# Binder edits at the surface of NADH-quinone oxidoreductase subunit C

The target is NADH-quinone oxidoreductase subunit C from Planctomycetota.

Target sequence: MPANYFVPLQQKFGDAVRVEEFRDNLRVIVTAEKIYAVLTTLKDQFGFNMLADLAGIDYLGYPDATDRFAVVYVLMNANTAERIFVKTYVNDPDPELPTVTNLWRGADWMEREVFDMFGITFPGHPDLRRILMPTEFTSFPLRKDYPLRGSGERHNFEKLTRAEG

Starting minibinder: GFEEDLRELAEMYVKEAKESGVDLSSEDQVVEAGEKVLKEFFKEKGPGSAKEFRKNLKKNMAVYRKVLREALNSNNPAAMLMLQVIYEIFK

Computed backbone of the complex, before any changes:
Amino acid sequence: MPANYFVPLQQKFGDAVRVEEFRDNLRVIVTAEKIYAVLTTLKDQFGFNMLADLAGIDYLGYPDATDRFAVVYVLMNANTAERIFVKTYVNDPDPELPTVTNLWRGADWMEREVFDMFGITFPGHPDLRRILMPTEFTSFPLRKDYPLRGSGERHNFEKLTRAEG
Amino acid sequence: GFEEDLRELAEMYVKEAKESGVDLSSEDQVVEAGEKVLKEFFKEKGPGSAKEFRKNLKKNMAVYRKVLREALNSNNPAAMLMLQVIYEIFK
Repeated sequence: MPANYFVPLQQKFGDAVRVEEFRDNLRVIVTAEKIYAVLTTLKDQFGFNMLADLAGIDYLGYPDATDRFAVVYVLMNANTAERIFVKTYVNDPDPELPTVTNLWRGADWMEREVFDMFGITFPGHPDLRRILMPTEFTSFPLRKDYPLRGSGERHNFEKLTRAEG
Repeated sequence: GFEEDLRELAEMYVKEAKESGVDLSSEDQVVEAGEKVLKEFFKEKGPGSAKEFRKNLKKNMAVYRKVLREALNSNNPAAMLMLQVIYEIFK
């Protein structure tokens, strides 16, 4: 069934919103400038009251990529179990996206996980600090330029978020 | 252990939410039902068990994330909401 939110989103946000297909799933692609407004609309107008997952992707070395990072928001309508995948791109030197902790409280630890692993910051987050790595750890272990000769901590975390796309 | 406790709490919540007709879009109803389940669970576990659970959550966020993603992969929004209530109460 076609999703009833795509056309209203494109009408409201224009070229800031487009759709891509990935492995039999649709991704709503949103510019970083409009990501907060689009997520708010999906929550308030289309009933996506739950942030089910938040994942980072590092595109370093990917042949067709024009962006360094993406963040994927997995939203769910808790009453219907409908899911939507929303993706936005962010770049060096200071990759950042507005926090969504005021939209979904579950974003608290999820944004901390993405920060911990990729160094993407979320302005407005009430307590953005590392959650998986020790506080003294100064690198971002799921970045593809993470040094191979570092400590053993790197190997424990690479599998946890790499496959999300 | 902690992992099994997370699963049991999520299962207890799924049953409670269904039996009580919790509106999963209502934050107040979701939290109220979650608090009821937590009170029942820790009443059975005895004094100090909630304090120990809080300590386990802080030390084992990887386990928490694993269980949450299992609920997501099972397409179980009530279980996911309970896990989020757990995080908010014990973080």

Every structure and binding outcome here comes from computation, and none is measured.

## Around the target's Met50, Trp109 and Glu113

Step 1 changes methionine 61 to leucine and methionine 80 to glycine in the starting design, which is the initial reference. Binder Met61, in helix 4, packs against target Trp109 and Ile131, while binder Met80, in helix 5, lies on target Met50, Ala52 and Met76. Predicted affinity declines sharply from the reference, and neither edit is kept. No reliable bound arrangement emerges. Glycine removes a hydrophobic side chain and tends to weaken helices, but its effect cannot be separated from that of the leucine.

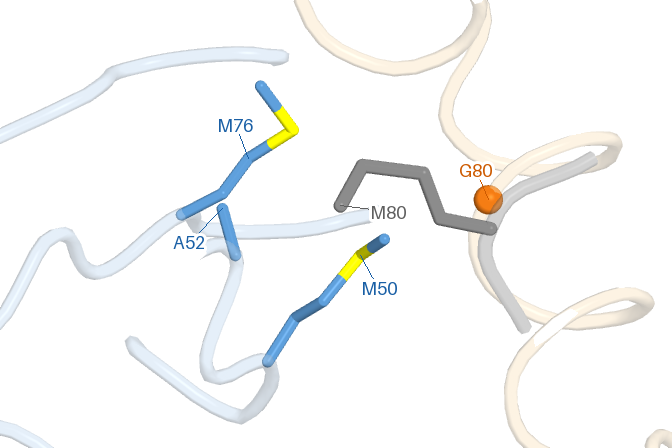
Methionine 80 to glycine near target Met50, Ala52 and Met76, with the old side chain gray, the new one orange and target residues blue, as in all close-ups. The close-ups each come from a single predicted structure, whose polar contacts are dashed; the text follows the consensus of the predictions, so the two can differ.

Step 2 changes arginine 65 to tyrosine. This helix 4 arginine forms a salt bridge with target Glu113 and packs against it, Trp109 and Leu160. The edit greatly impairs predicted binding and is dropped. The model cannot place the binder with confidence, possibly because a neutral ring cannot replace the charge pair.

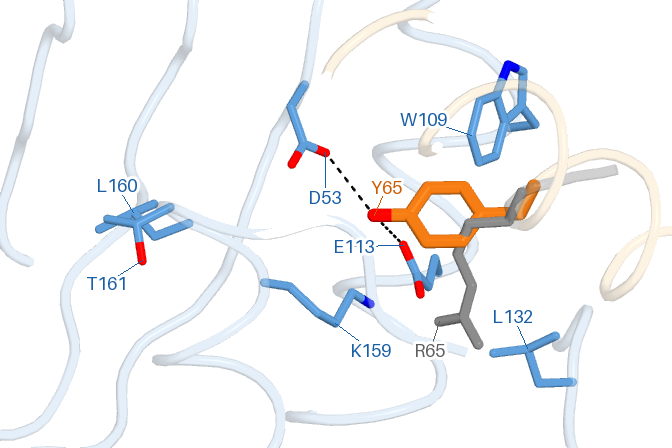
Arginine 65 to tyrosine, with target residues including Trp109, Glu113 and Leu160.

Step 3 changes the same partner of target Glu113, arginine 65, to glutamate. The model reports impaired binding, and the reference stands. Placement is again uncertain. Glutamate could repel target Glu113, but tyrosine fares worse still, so loss of the long, positive side chain is the likelier shared cause.

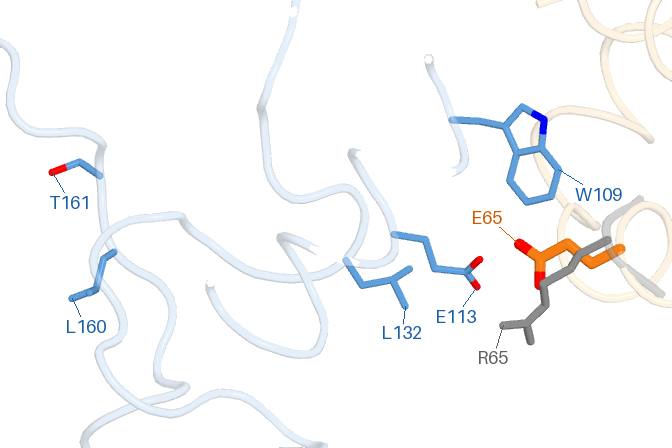
Arginine 65 to glutamate, with target residues including Trp109, Glu113 and Leu160.

## Around the target's Arg105 and Ile131

Step 4 changes glutamate 88 to lysine. This helix 5 glutamate rests against target Arg105, close to the like charge of target Asp108. Computed binding is greatly diminished, and the edit is discarded. With no dependable complex to inspect, one inference is that complementing Arg105 matters more than avoiding Asp108.

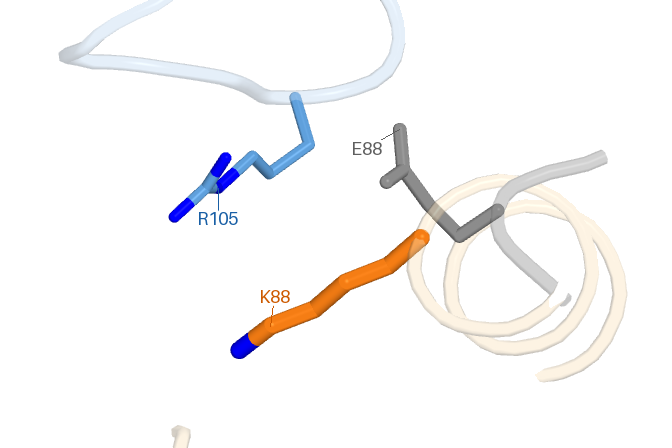
Glutamate 88 to lysine beside target Arg105.

Step 5 combines glutamate 44 to lysine with methionine 61 to phenylalanine. Binder Glu44, in helix 2, has no stable contact with the target, whereas binder Met61 touches target Trp109 and Ile131. The net prediction is improved binding, and both edits enter the reference. Binder Phe61 keeps those partners and adds target Leu132, while Lys44 still makes no lasting contact and binder Met80 loses target Met76. A broad ring plausibly covers this hydrophobic patch better, although neither edit is tested alone.

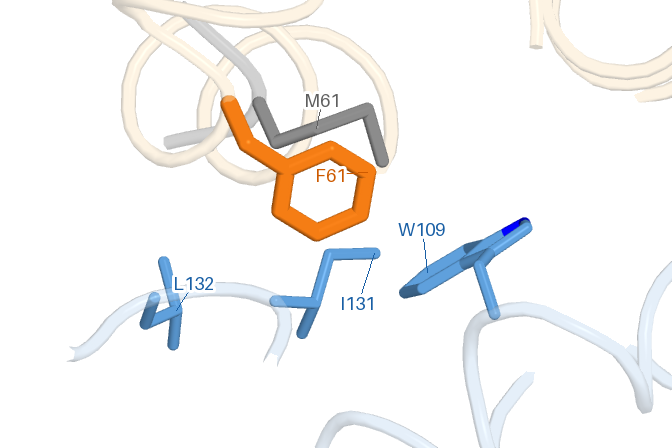
Methionine 61 to phenylalanine, with target Trp109, Ile131 and Leu132.

Step 6 changes valine 85 to leucine, at a helix 5 position with no consistent target contact. The edit is predicted to be beneficial and is carried forward. Binder Leu85 only grazes target Arg105, but its neighbor Gln84 gains packing against target Met50 and Arg105, and binder Arg65 loses a salt bridge to target Asp53. The benefit may be indirect, arising from how helix 5 settles.

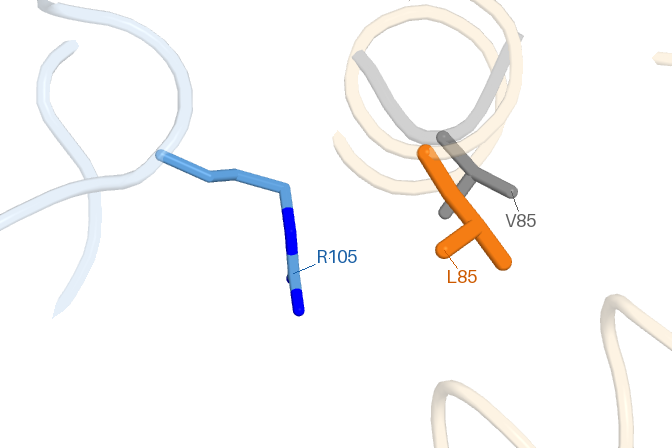
Valine 85 to leucine beside target Arg105.

Step 7 changes glutamate 88 to aspartate. In the current reference, this glutamate forms a salt bridge with target Arg105. Modelled affinity declines steeply, so the glutamate stays. Binder Asp88 holds no regular target contact, and binder Leu72 loses its packing against target Arg83. Aspartate has the same charge but is one methylene shorter, which suggests that the position needs reach as well as a negative charge.

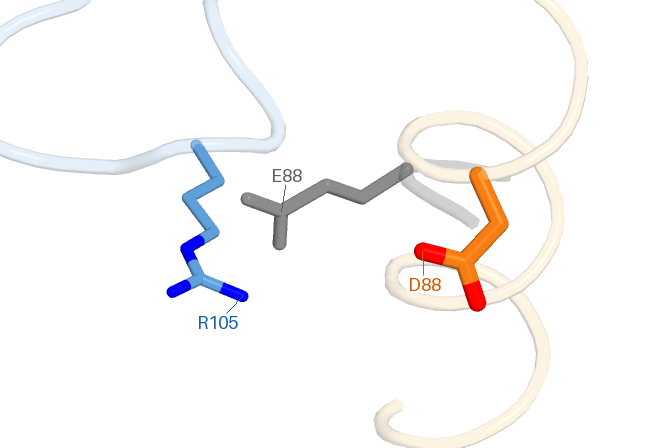
Glutamate 88 to aspartate beside target Arg105.

## Around the target's Asn79 and Arg105

Step 8 changes serine 25 to asparagine, in a binder loop where the serine hydrogen-bonds to target Asn79. The edit impairs predicted binding and is not retained. Binder Asn25 keeps that bond, packs against Asn79 and adds a hydrogen bond to target Asn49, while binder Gln84 loses its packing on target Met50. The local gains do not explain the decline, though the larger side chain may shift the binder at a cost elsewhere.

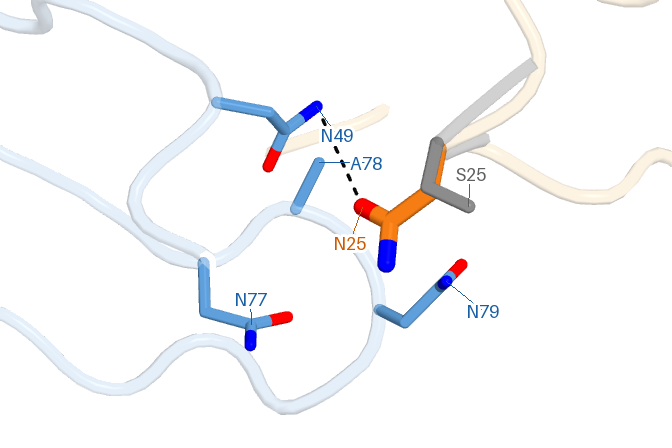
Serine 25 to asparagine, with target Asn49, Asn77, Ala78 and Asn79.

Step 9 changes leucine 24 to alanine and glutamate 88 to alanine. Binder Leu24 packs against target Ala78 and has backbone hydrogen bonds with target Asn49 and Asn79, and binder Glu88 pairs with target Arg105. The model returns severely impaired binding, and both edits are dropped. It finds no convincing bound position. Losing the salt bridge fits the earlier results at position 88, but the shortened loop side chain may also contribute.

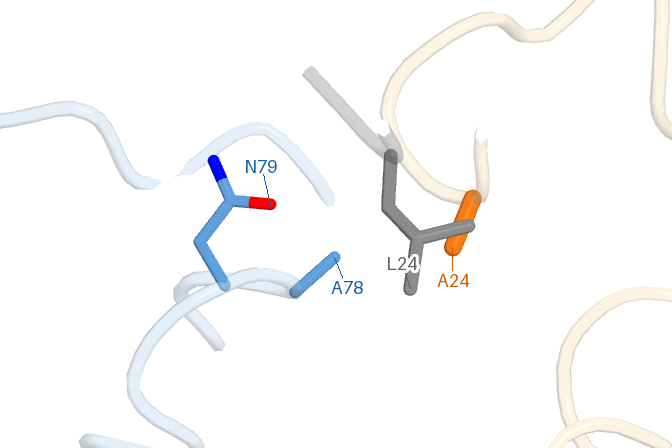
Leucine 24 to alanine, with target Ala78 and Asn79.

Step 10 examines glutamate 27 to alanine. This helix 2 glutamate provides the binder's other salt bridge to target Arg105. Predicted binding is greatly diminished, leaving the reference unchanged. Binder Ala27 has no persistent target contact, and binder Gln84 loses its packing against target Arg105 and Gly106. The two glutamates appear to hold the arginine together, with neither sufficient alone.

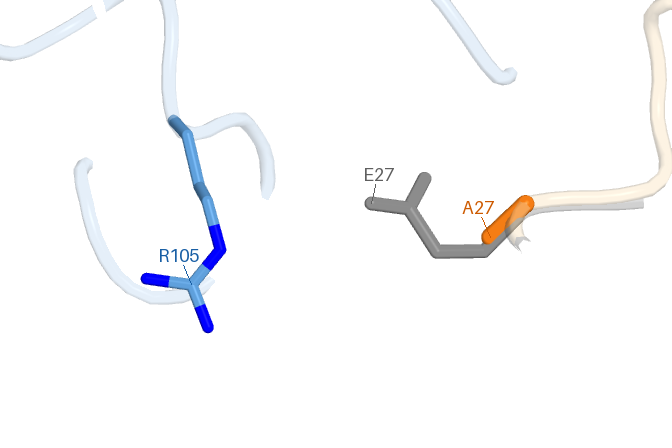
Glutamate 27 to alanine beside target Arg105.

Step 11 changes glutamate 27 to leucine and glutamate 88 to phenylalanine, replacing both acidic partners of target Arg105. The overall prediction is much poorer binding, and the pair is set aside. No trustworthy complex is obtained. Hydrophobic bulk apparently cannot stand in for the charge pairs, although the share of each edit is unknown.

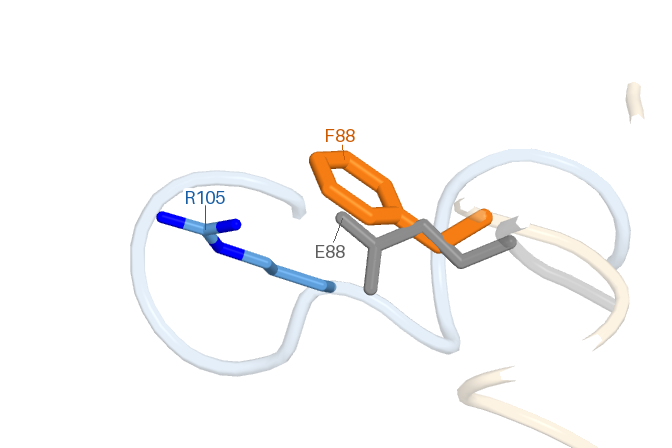
Glutamate 88 to phenylalanine beside target Arg105.

## The target's strands and Trp109

Step 12 combines asparagine 75 to tyrosine with methionine 80 to tryptophan. Binder Asn75, in a loop, hydrogen-bonds to target Arg83, and binder Met80 packs on target Met50 and Ala52. The pair is predicted to be strongly detrimental and is not kept. Binder Trp80 spreads over target Met50, Leu51, Ala52 and Met110, but Tyr75 merely brushes target Met76 and Arg83. Binder Leu72 gains target Ala52 while losing Asp53 and Arg83, including its backbone hydrogen bond. Binder Gln84 and Tyr87 add hydrogen bonds to target Trp109 and Asp108, respectively. These gains seem not to offset the weakened hold on Arg83, which either edit could cause.

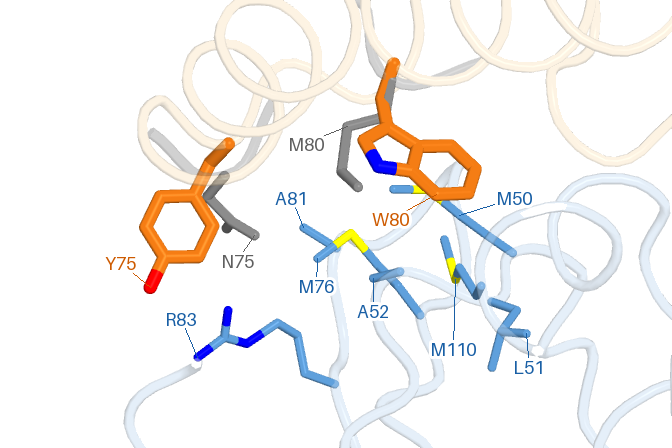
Methionine 80 to tryptophan and asparagine 75 to tyrosine, with target residues including Met50, Ala52, Met76 and Arg83.

Step 13 changes asparagine 73 to glutamate, at a helix 4 position that only skims target Arg83. Predicted affinity shows no real departure from the reference, which is retained. Binder Glu73 touches Arg83 just as lightly and forms no salt bridge, so the position is probably too peripheral for the charge to help.

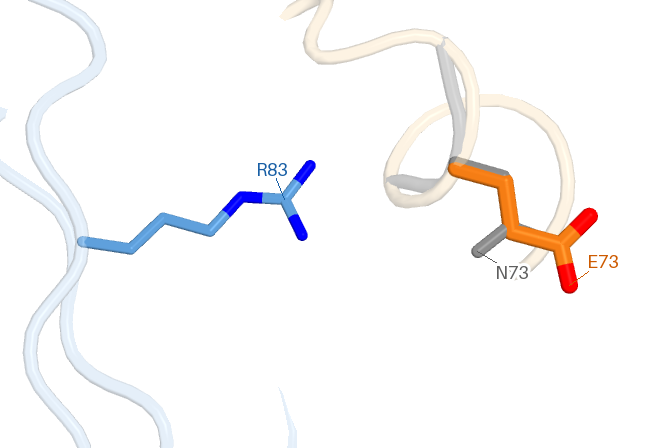
Asparagine 73 to glutamate beside target Arg83.

Step 14 changes phenylalanine 61 to arginine and methionine 80 to leucine. Binder Phe61 covers target Trp109, Ile131 and Leu132, and binder Met80 rests on target Met50 and Ala52. Together the edits greatly impair modelled binding, and both are discarded. Binder Arg61 gives up the hydrophobic contacts and approaches the like charge of target Arg112, while Leu80 packs on target Met50 and Met76. Binder Asn75 gains a hydrogen bond to the backbone of target Ala81, but binder Leu72 loses packing on target Arg83, as does binder Gln84 on target Arg105 and Gly106. Lost packing and repulsion at position 61 are plausible causes, though a role for the leucine cannot be excluded.

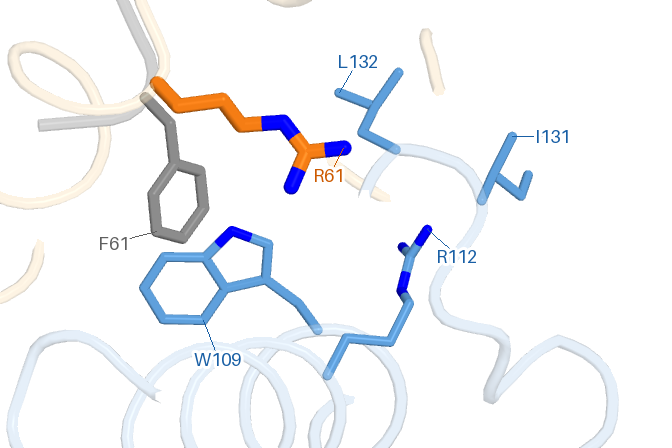
Phenylalanine 61 to arginine, with target Trp109, Arg112, Ile131 and Leu132.

Step 15 changes leucine 68 to tyrosine, in helix 4, where the leucine packs against target Trp109. The model reports greatly improved binding, and the variant becomes the reference. Binder Tyr68 keeps Trp109, reaches target Met110 and hydrogen-bonds to the backbone of target Ala52. Binder Tyr64 gains a hydrogen bond to Trp109, and binder Leu72 and Met80 gain packing on target Ala52 and Met76, respectively. Some packing is lost, namely binder Arg65 on target Trp109, Leu72 on Arg83 and Gln84 on Met50. Tyrosine probably suits the site because its ring fills hydrophobic space while its hydroxyl reaches a backbone partner.

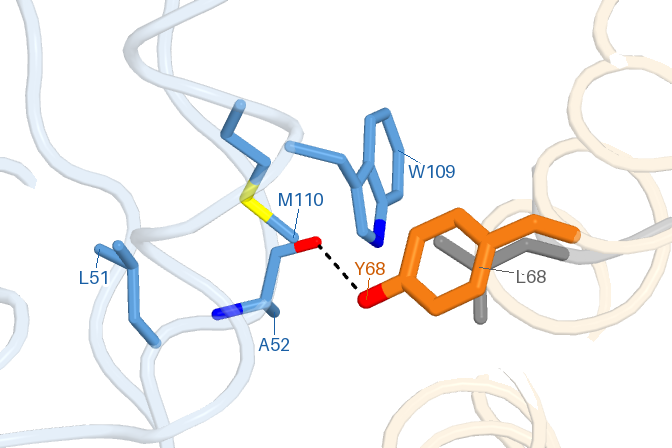
Leucine 68 to tyrosine, with target Leu51, Ala52, Trp109 and Met110.

## The interface as a whole

The best design carries four edits: glutamate 44 to lysine, methionine 61 to phenylalanine, leucine 68 to tyrosine and valine 85 to leucine. Its interface is modelled with confidence, and it is predicted to bind far better than the starting design.

Final minibinder: GFEEDLRELAEMYVKEAKESGVDLSSEDQVVEAGEKVLKEFFKKKGPGSAKEFRKNLKKNFAVYRKVYREALNSNNPAAMLMLQLIYEIFK

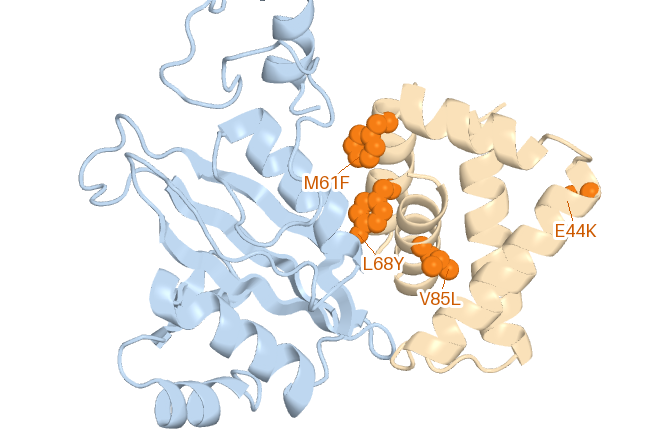
The final complex, with the target pale blue, the binder pale orange and side chains that differ from the start as orange spheres.

The predictions favor aromatic binder residues around target Trp109, especially Tyr68, which links that ring to the target's Ala52 backbone. Phe61 against target Ile131 and Leu132 also appears suitable, although it is only seen in combination. They favor glutamates at binder positions 27 and 88 for target Arg105, leucine at neighboring position 85, and arginine at 65 for target Glu113. Binder Ser25 is preferred to asparagine beside target Asn79. On weaker evidence from paired edits, binder Met80 is best left on target Met50 and binder Asn75 on target Arg83.

The predictions disfavor shortening, neutralizing or reversing the side chains that pair with target Arg105, replacing binder Arg65 and, more tentatively, placing a positive charge at binder position 61. Added local contacts do not guarantee better predicted binding when others are lost elsewhere.